# Fitting an antibody to ribosomal protein bS6

A phenylalanine at the end of a helix is the landmark of this site on small ribosomal subunit protein bS6 from Endomicrobiia. A lysine-rich helix and a short loop lie nearby. The binder was an antibody Fv, made of a heavy and a light variable domain.

Target sequence: MNYESIFIISPEVPAEKIEELTTKAVKIIEDSKGTFKMSQQFGKKRFAYPINKLREGSYVYTEFSGNGETVNALESFFKFNDLIVRFLTVKIEKKKVVAKKTAKSEPQAAKTTNDKGEIK

Starting design: VH: EVQLVESGGGLIQPGGSLRLSCSASEFTISDHNMTWVRQAPGKGLEWVSIILKNGDISYADSVKGRFSISRDDSRNTLYLQMNSLRAEDTAVYYCARIKSESPNKNSNGGFDIWGQGTMVTVSS VL: QSALTQPPSASGSPGQSVTISCTGTRSGRGVVDEVSWYQQHPGKAPKLIISENSSRPSGVPARFSGSKSGNRASLTVSGLQTEDEADYYCSSIVYGKMALVFGTGTKVTVL

Predicted complex (target, then binder):
Amino acid sequence: MNYESIFIISPEVPAEKIEELTTKAVKIIEDSKGTFKMSQQFGKKRFAYPINKLREGSYVYTEFSGNGETVNALESFFKFNDLIVRFLTVKIEKKKVVAKKTAKSEPQAAKTTNDKGEIK
Amino acid sequence: EVQLVESGGGLIQPGGSLRLSCSASEFTISDHNMTWVRQAPGKGLEWVSIILKNGDISYADSVKGRFSISRDDSRNTLYLQMNSLRAEDTAVYYCARIKSESPNKNSNGGFDIWGQGTMVTVSS
Amino acid sequence: QSALTQPPSASGSPGQSVTISCTGTRSGRGVVDEVSWYQQHPGKAPKLIISENSSRPSGVPARFSGSKSGNRASLTVSGLQTEDEADYYCSSIVYGKMALVFGTGTKVTVL
């Protein structure tokens, strides 16, 4: 199963710490029977509406393969870490292998289900 | 300074119920992941329950269905409701704060603040 | 059902080094990583001495060091002092279950 996950980090977090958090996420994926494929920092983005009283956050995109155990472990890490404001993990279907969008738009946002944000 | 203080321990018969309290000073409990850890006399540390900042809760298998963790933000207090107590629940119960990850590189995880413990004895 | 095993005891003379292992099984969900170490003197609450495998909190002496390789974490106490006589526990997070686990504990004796 192929997955993509986007997570949003508090805007005050510097790039070195963002890389540290990403490295932890990759370790969790690989320790949970997954295989990391790629990650990309999209940088700081302004929200269309405030999320947790924040008007912006730093976006990180990841792509990996694995199973439900992998996704559960990764999302549990996101829930545990209070520097992570929001996250969304979706399964990639064959026809839609990784939407390679710039940091300005979120292809997964149009297909998100439990995201309360009005992020475009 | 930054403190956690447990209370509510005591002697109880098997099958009984007891509610532990953990009061926080100089920090807000709802800003942190919080946990209960116990230690039977002469034994090691055993994790009991966690409540995450977002309200998600998890329990050790040994206490599921009998114990309930909660917090009261207005009183800045963490609770552990213990029902259907058994002799093997006899232990010192600690509450602990899980350190929030800081944006700077000096941040450390782990249980950085512990209370002094409160003793629960389950005996006939 | 803890997955973390420690030796029950370790000892050394003042000035020597003691190393304590913490090993997990990979059974069930979760892995041994993000290990923290706690020191507990008799009758006292545990105290955090190492977090994130190797990081020392402020106020912890530099003679305490931690490392991790594969499924094994280690705590080393170098320059052993009499006040280092205590019980030591490792701990890790099992993210798939959102569960915490402690090691079985190691009693360190200073000879």

Every structure and every verdict on binding here came from computation, not from measurement. Binder residues carry H: or L: for the heavy or light chain, and target residues have no prefix. Numbering runs sequentially along each chain, following no antibody scheme.

In the starting model, that phenylalanine, F80, was surrounded by H:N33, H:I50, H:L52, L:I93, L:Y95 and L:M98. CDR-H3 reached toward K17 and the loop from N81 to L83, while the light chain faced K24 and K27.

## 1. L:Y95E

L:Y95, in CDR-L3, lay against I28, A73, S76, F77 and F80. Predicted binding after L:Y95E was far weaker than that of the starting design, which was kept.

The mutant could not be placed reliably on the target, so its contacts are unknown. Glutamate probably suited this largely nonpolar patch poorly, since it covers less surface than tyrosine and its charge is costly to bury.

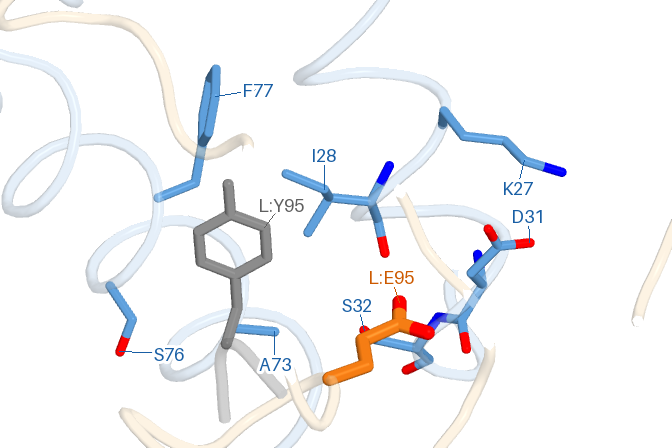
L:Y95E is overlaid on the earlier pose near I28, A73, S76 and F77, with the old side chain gray, the new one orange and target residues blue. Only one of the repeated predictions is pictured each time, with dashes for its possible hydrogen bonds; the text goes by what most predictions agree on, which may be fewer bonds.

## 2. H:K105T and H:G109Y

Neither H:K105 nor H:G109, both in CDR-H3, had a consistent contact with the target. With both mutations, the mutant was predicted to outperform the starting design, and it became the best design so far.

The backbone of H:T105 hydrogen-bonded to K17, while H:Y109 rested against F80 and hydrogen-bonded to N81. A salt bridge from H:E101 to K24 disappeared, as did a close approach of like charges between L:K68 and K27. Covering more of F80 may have helped, as may removing a lysine near K17, but the two effects were not separated.

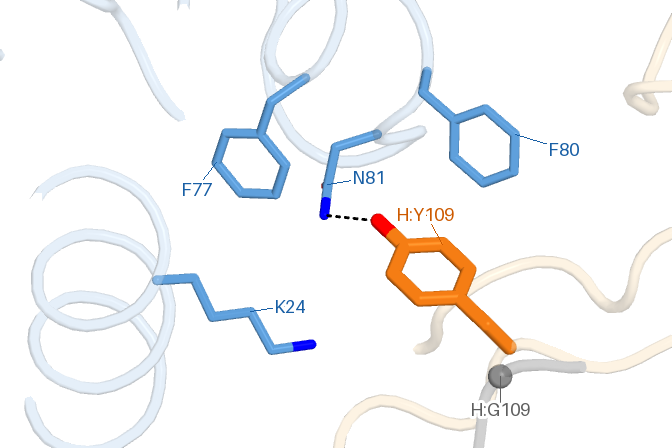
H:G109Y is shown with target residues K24, F77, F80 and N81.

## 3. H:S100R

H:S100, in CDR-H3, hydrogen-bonded to D82. Compared with the best design so far, H:S100R was computed to be positive for binding, and it was carried forward.

The arginine lay against D82, and H:Y109 lost its hydrogen bond to N81. A positive side chain beside an aspartate plausibly adds attraction, although the model showed no salt bridge between them.

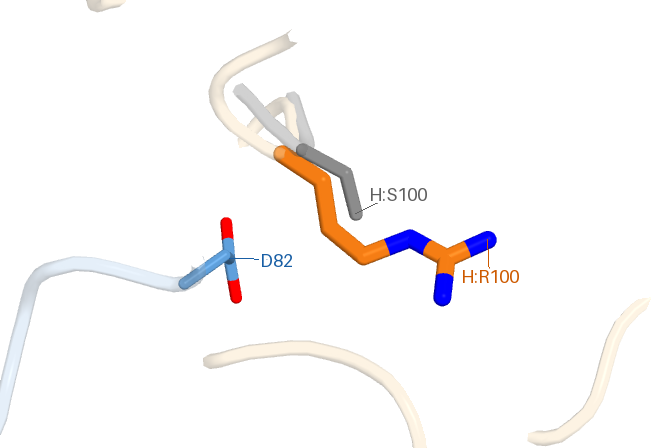
H:S100R is shown beside target residue D82.

## 4. L:I93A

L:I93, in CDR-L3, pressed against F80. Changing it to alanine brought a large decline in predicted binding, and the isoleucine stayed.

Alanine had no lasting contact with the target. In the heavy chain, H:S107 also lost hydrogen bonds to K17, E20 and K24. The shorter side chain probably left a gap beside the F80 ring, loosening the fit.

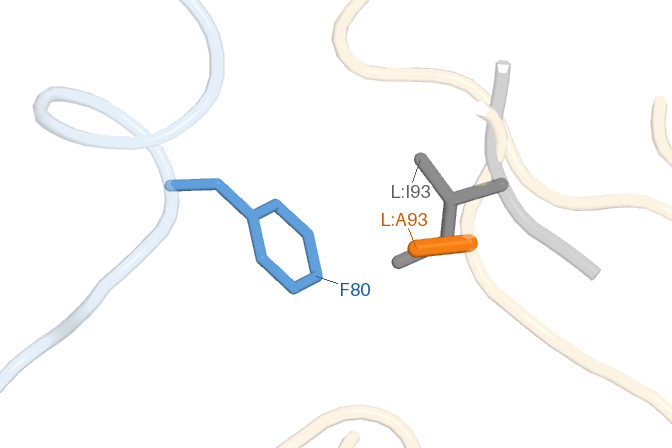
L:I93A is shown with target residue F80.

## 5. H:D56G

H:D56, in CDR-H2, formed a salt bridge with K79. The H:D56G mutant was expected to bind about as avidly as the best design so far, and it was not adopted.

Glycine gave up the bridge. Elsewhere, H:S107 lost its hydrogen bond to K24, and L:E52 came close to the similarly charged E20. The bridge was apparently worth little, as is common for charge pairs that water can reach.

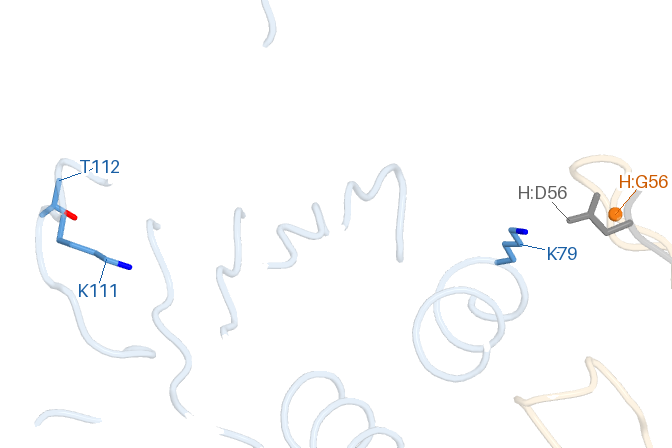
H:D56G is shown with target residues K79, K111 and T112.

## 6. L:Y95K

L:Y95 still covered its patch between I28 and F80, and its backbone now hydrogen-bonded to S76. Modelled binding after L:Y95K was far weaker, so the tyrosine remained.

No dependable pose emerged. With both charges faring badly here, the likely problem was replacing a broad aromatic ring with a charged group of either sign.

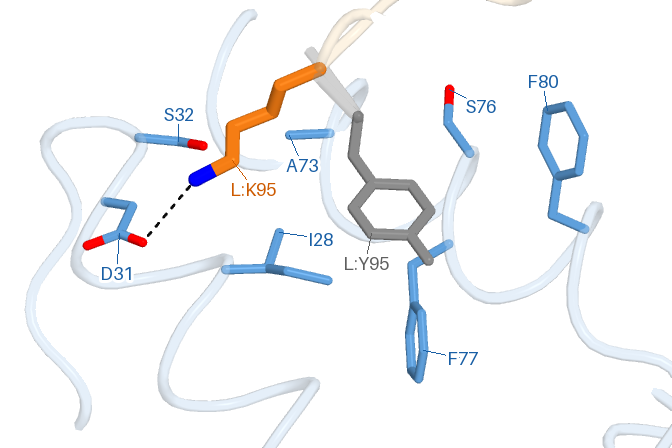
L:Y95K is shown among target residues including I28, A73, S76, F77 and F80.

## 7. H:S102G

H:S102, in CDR-H3, only brushed K17 and L83. With H:S102G, the mutant was predicted to roughly match the best design so far, which stayed in place.

Glycine made the same glancing contacts, suggesting that the serine side chain contributed little. H:S107 lost its hydrogen bond to K17 at no evident cost.

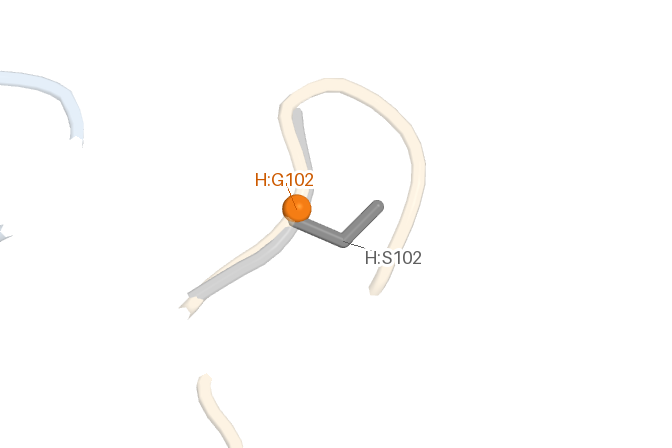
H:S102G is shown with no target residue near enough to draw.

## 8. H:L52Y and L:Y95P

H:L52, in CDR-H2, sat against K79 and F80, while L:Y95 held its patch and its backbone bond to S76. The computed outcome of H:L52Y with L:Y95P was strongly negative for binding, and neither was kept.

The position of this mutant on the target was uncertain. Proline removes the aromatic ring and constrains the backbone, so a loss would fit the other replacements of L:Y95. H:L52Y was never tried alone, and its effect remains unknown.

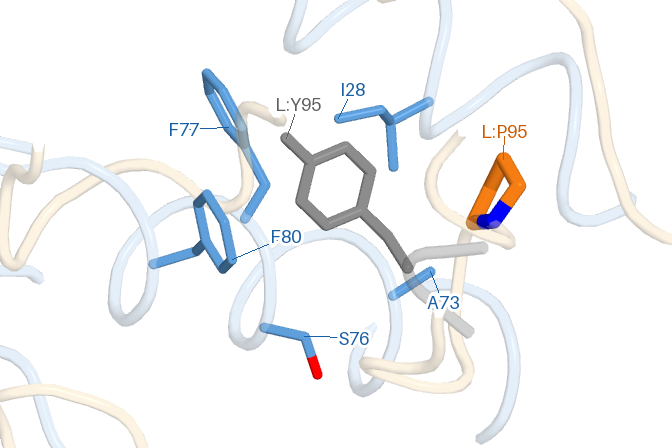
L:Y95P is overlaid on the earlier pose beside I28, A73, S76, F77 and F80.

## 9. H:N33H

H:N33, in CDR-H1, hydrogen-bonded to the backbone of F80. Changing it to histidine improved predicted binding, and this mutant became the best design so far.

Histidine kept the hydrogen bond and also nestled against F80. Its ring offers both polar nitrogens and a flat face, which probably let it add packing without sacrificing the existing bond. The gain came despite L:E52 approaching E20.

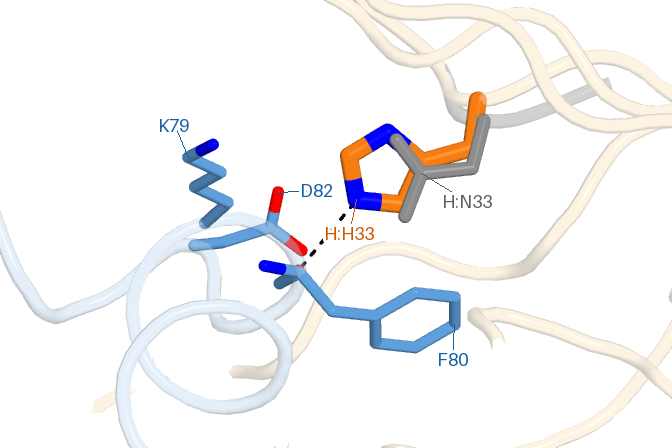
H:N33H is shown with target residues K79, F80 and D82.

## 10. H:N106S

H:N106, in CDR-H3, grazed K17. The H:N106S mutant was expected to bind about as well as the best design so far, so the asparagine stayed.

Serine skimmed K17 and E20. Exchanging small polar residues at the fringe of the interface seemed to matter little.

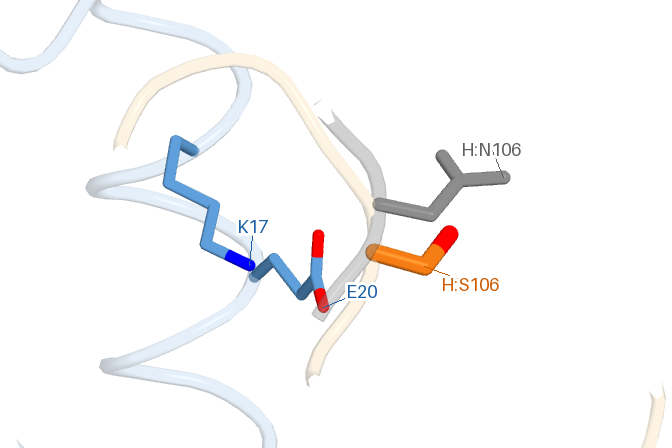
H:N106S is shown with target residues K17 and E20.

## 11. H:R100T, H:Y109H and L:E34R

H:R100 by now touched D82 only lightly, and H:Y109 lay against F80. L:E34, in CDR-L1, leaned on K24 and formed a salt bridge with it. Predicted binding after these three mutations was far weaker, and all were dropped.

H:T100 sat against D82, but H:H109 only grazed F80. L:R34 lost the bridge and made faint contact with F80 and N81. H:I50 gained contact with F80 while H:I98 lost it, and H:E101 and L:D33 no longer rested on K17 and K27, respectively. Reversing the charge facing K24 and thinning the cover on F80 are plausible causes, but no single mutation can be blamed.

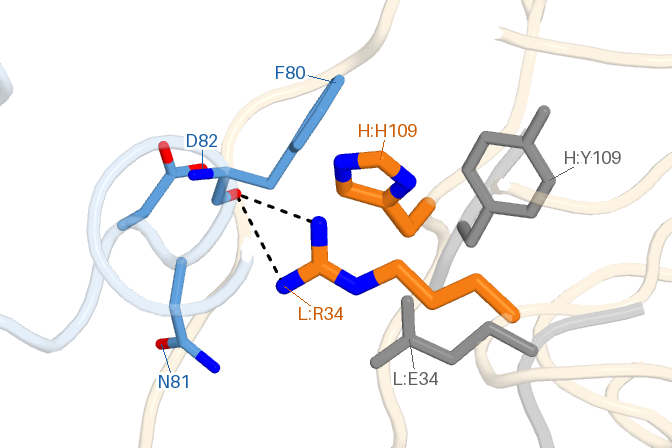
L:E34R and H:Y109H are shown near F80, N81 and D82, with the earlier binder overlaid on the mutant's pose.

## 12. H:K99A, L:E34D and L:G96S

H:K99, in CDR-H3, brushed D82, L:E34 bridged to K24, and L:G96, in CDR-L3, skimmed N72 and A73. With all three mutations, the mutant was predicted to outperform the best design so far, and it took that place.

H:A99 still only brushed D82, and the shorter L:D34 preserved the salt bridge. L:S96 settled against E69 and A73, and H:Y109 gained a hydrogen bond to the backbone of D82. Adding contact while keeping an acid opposite K24 may explain the gain, though the credit cannot be divided.

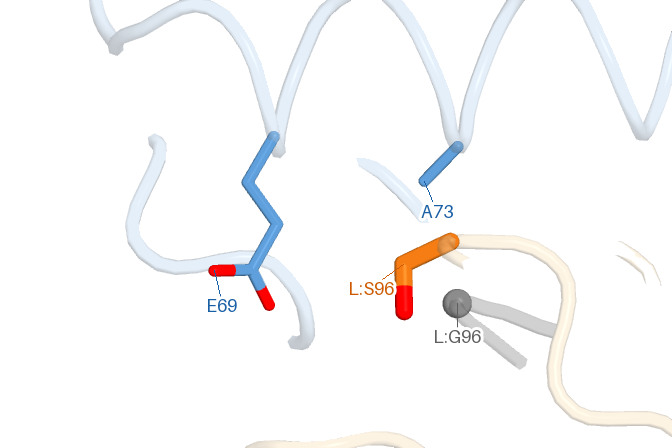
L:G96S is shown with target residues E69 and A73.

## 13. H:G110I

H:G110, in CDR-H3, had no regular contact with the target. The H:G110I mutant was expected to bind less avidly than the best design so far, and the glycine was retained.

Isoleucine did not engage the target either. Neighbouring H:Y109 lost its bond to the D82 backbone and H:S107 its bond to K17, although H:E101 moved away from the like charge of E20. The effect was probably indirect, with a bulky, branched residue disturbing a loop shape that glycine allowed.

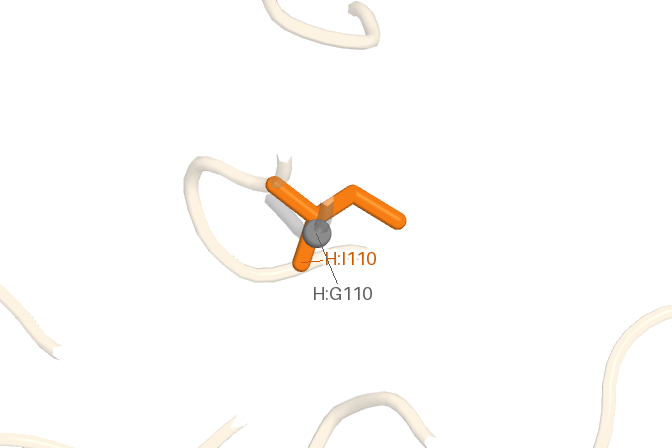
H:G110I is shown with no target residue within drawing range.

## 14. H:N54T

H:N54, in CDR-H2, made slight contact with K79. Predicted binding after H:N54T was about the same, and the mutation was not kept.

Threonine touched K79 just as lightly, suggesting another tolerant edge position. H:S107 again lost its bond to K17 without apparent penalty.

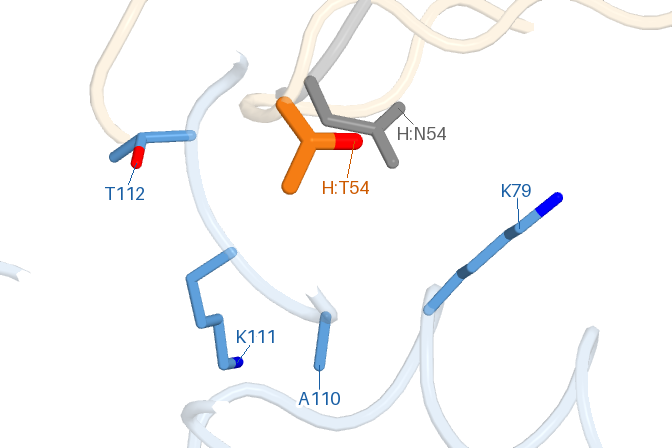
H:N54T is shown with target residues K79, A110, K111 and T112.

## The final design and what the target wants

The best design overall was mutant 12, carrying H:N33H, H:K99A, H:S100R, H:K105T, H:G109Y, L:E34D and L:G96S. Its interface was modelled with confidence, and its predicted binding was far better than at the start.

Final design: VH: EVQLVESGGGLIQPGGSLRLSCSASEFTISDHHMTWVRQAPGKGLEWVSIILKNGDISYADSVKGRFSISRDDSRNTLYLQMNSLRAEDTAVYYCARIARESPNTNSNYGFDIWGQGTMVTVSS VL: QSALTQPPSASGSPGQSVTISCTGTRSGRGVVDDVSWYQQHPGKAPKLIISENSSRPSGVPARFSGSKSGNRASLTVSGLQTEDEADYYCSSIVYSKMALVFGTGTKVTVL

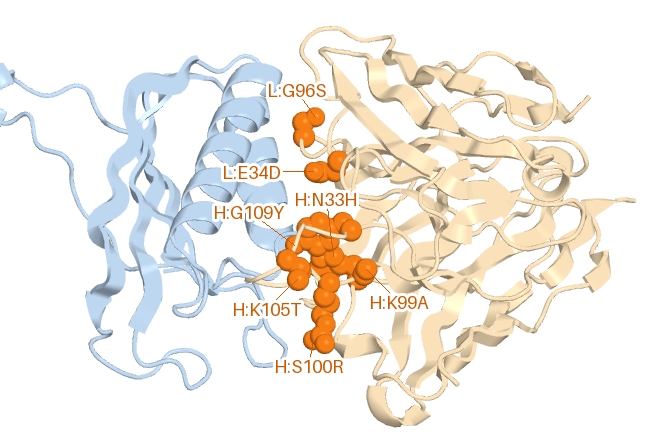
The final complex has the target in pale blue, the binder in pale orange and side chains that differ from the start as orange spheres.

The predictions favored a close enclosure of F80, with an aromatic ring at L:95 spanning I28 to F80, a bulky nonpolar side chain at L:93, and histidine at H:33 for both packing and hydrogen bonding. They also favored arginine at H:100 beside D82. Tyrosine at H:109 and an acid at L:34 facing K24 belonged to the better designs, though neither was tested alone.

Edge positions H:54, H:56, H:102 and H:106 tolerated the small replacements tried. The predictions argued against putting a charge at L:95, shrinking L:93, or adding bulk at the H:110 glycine.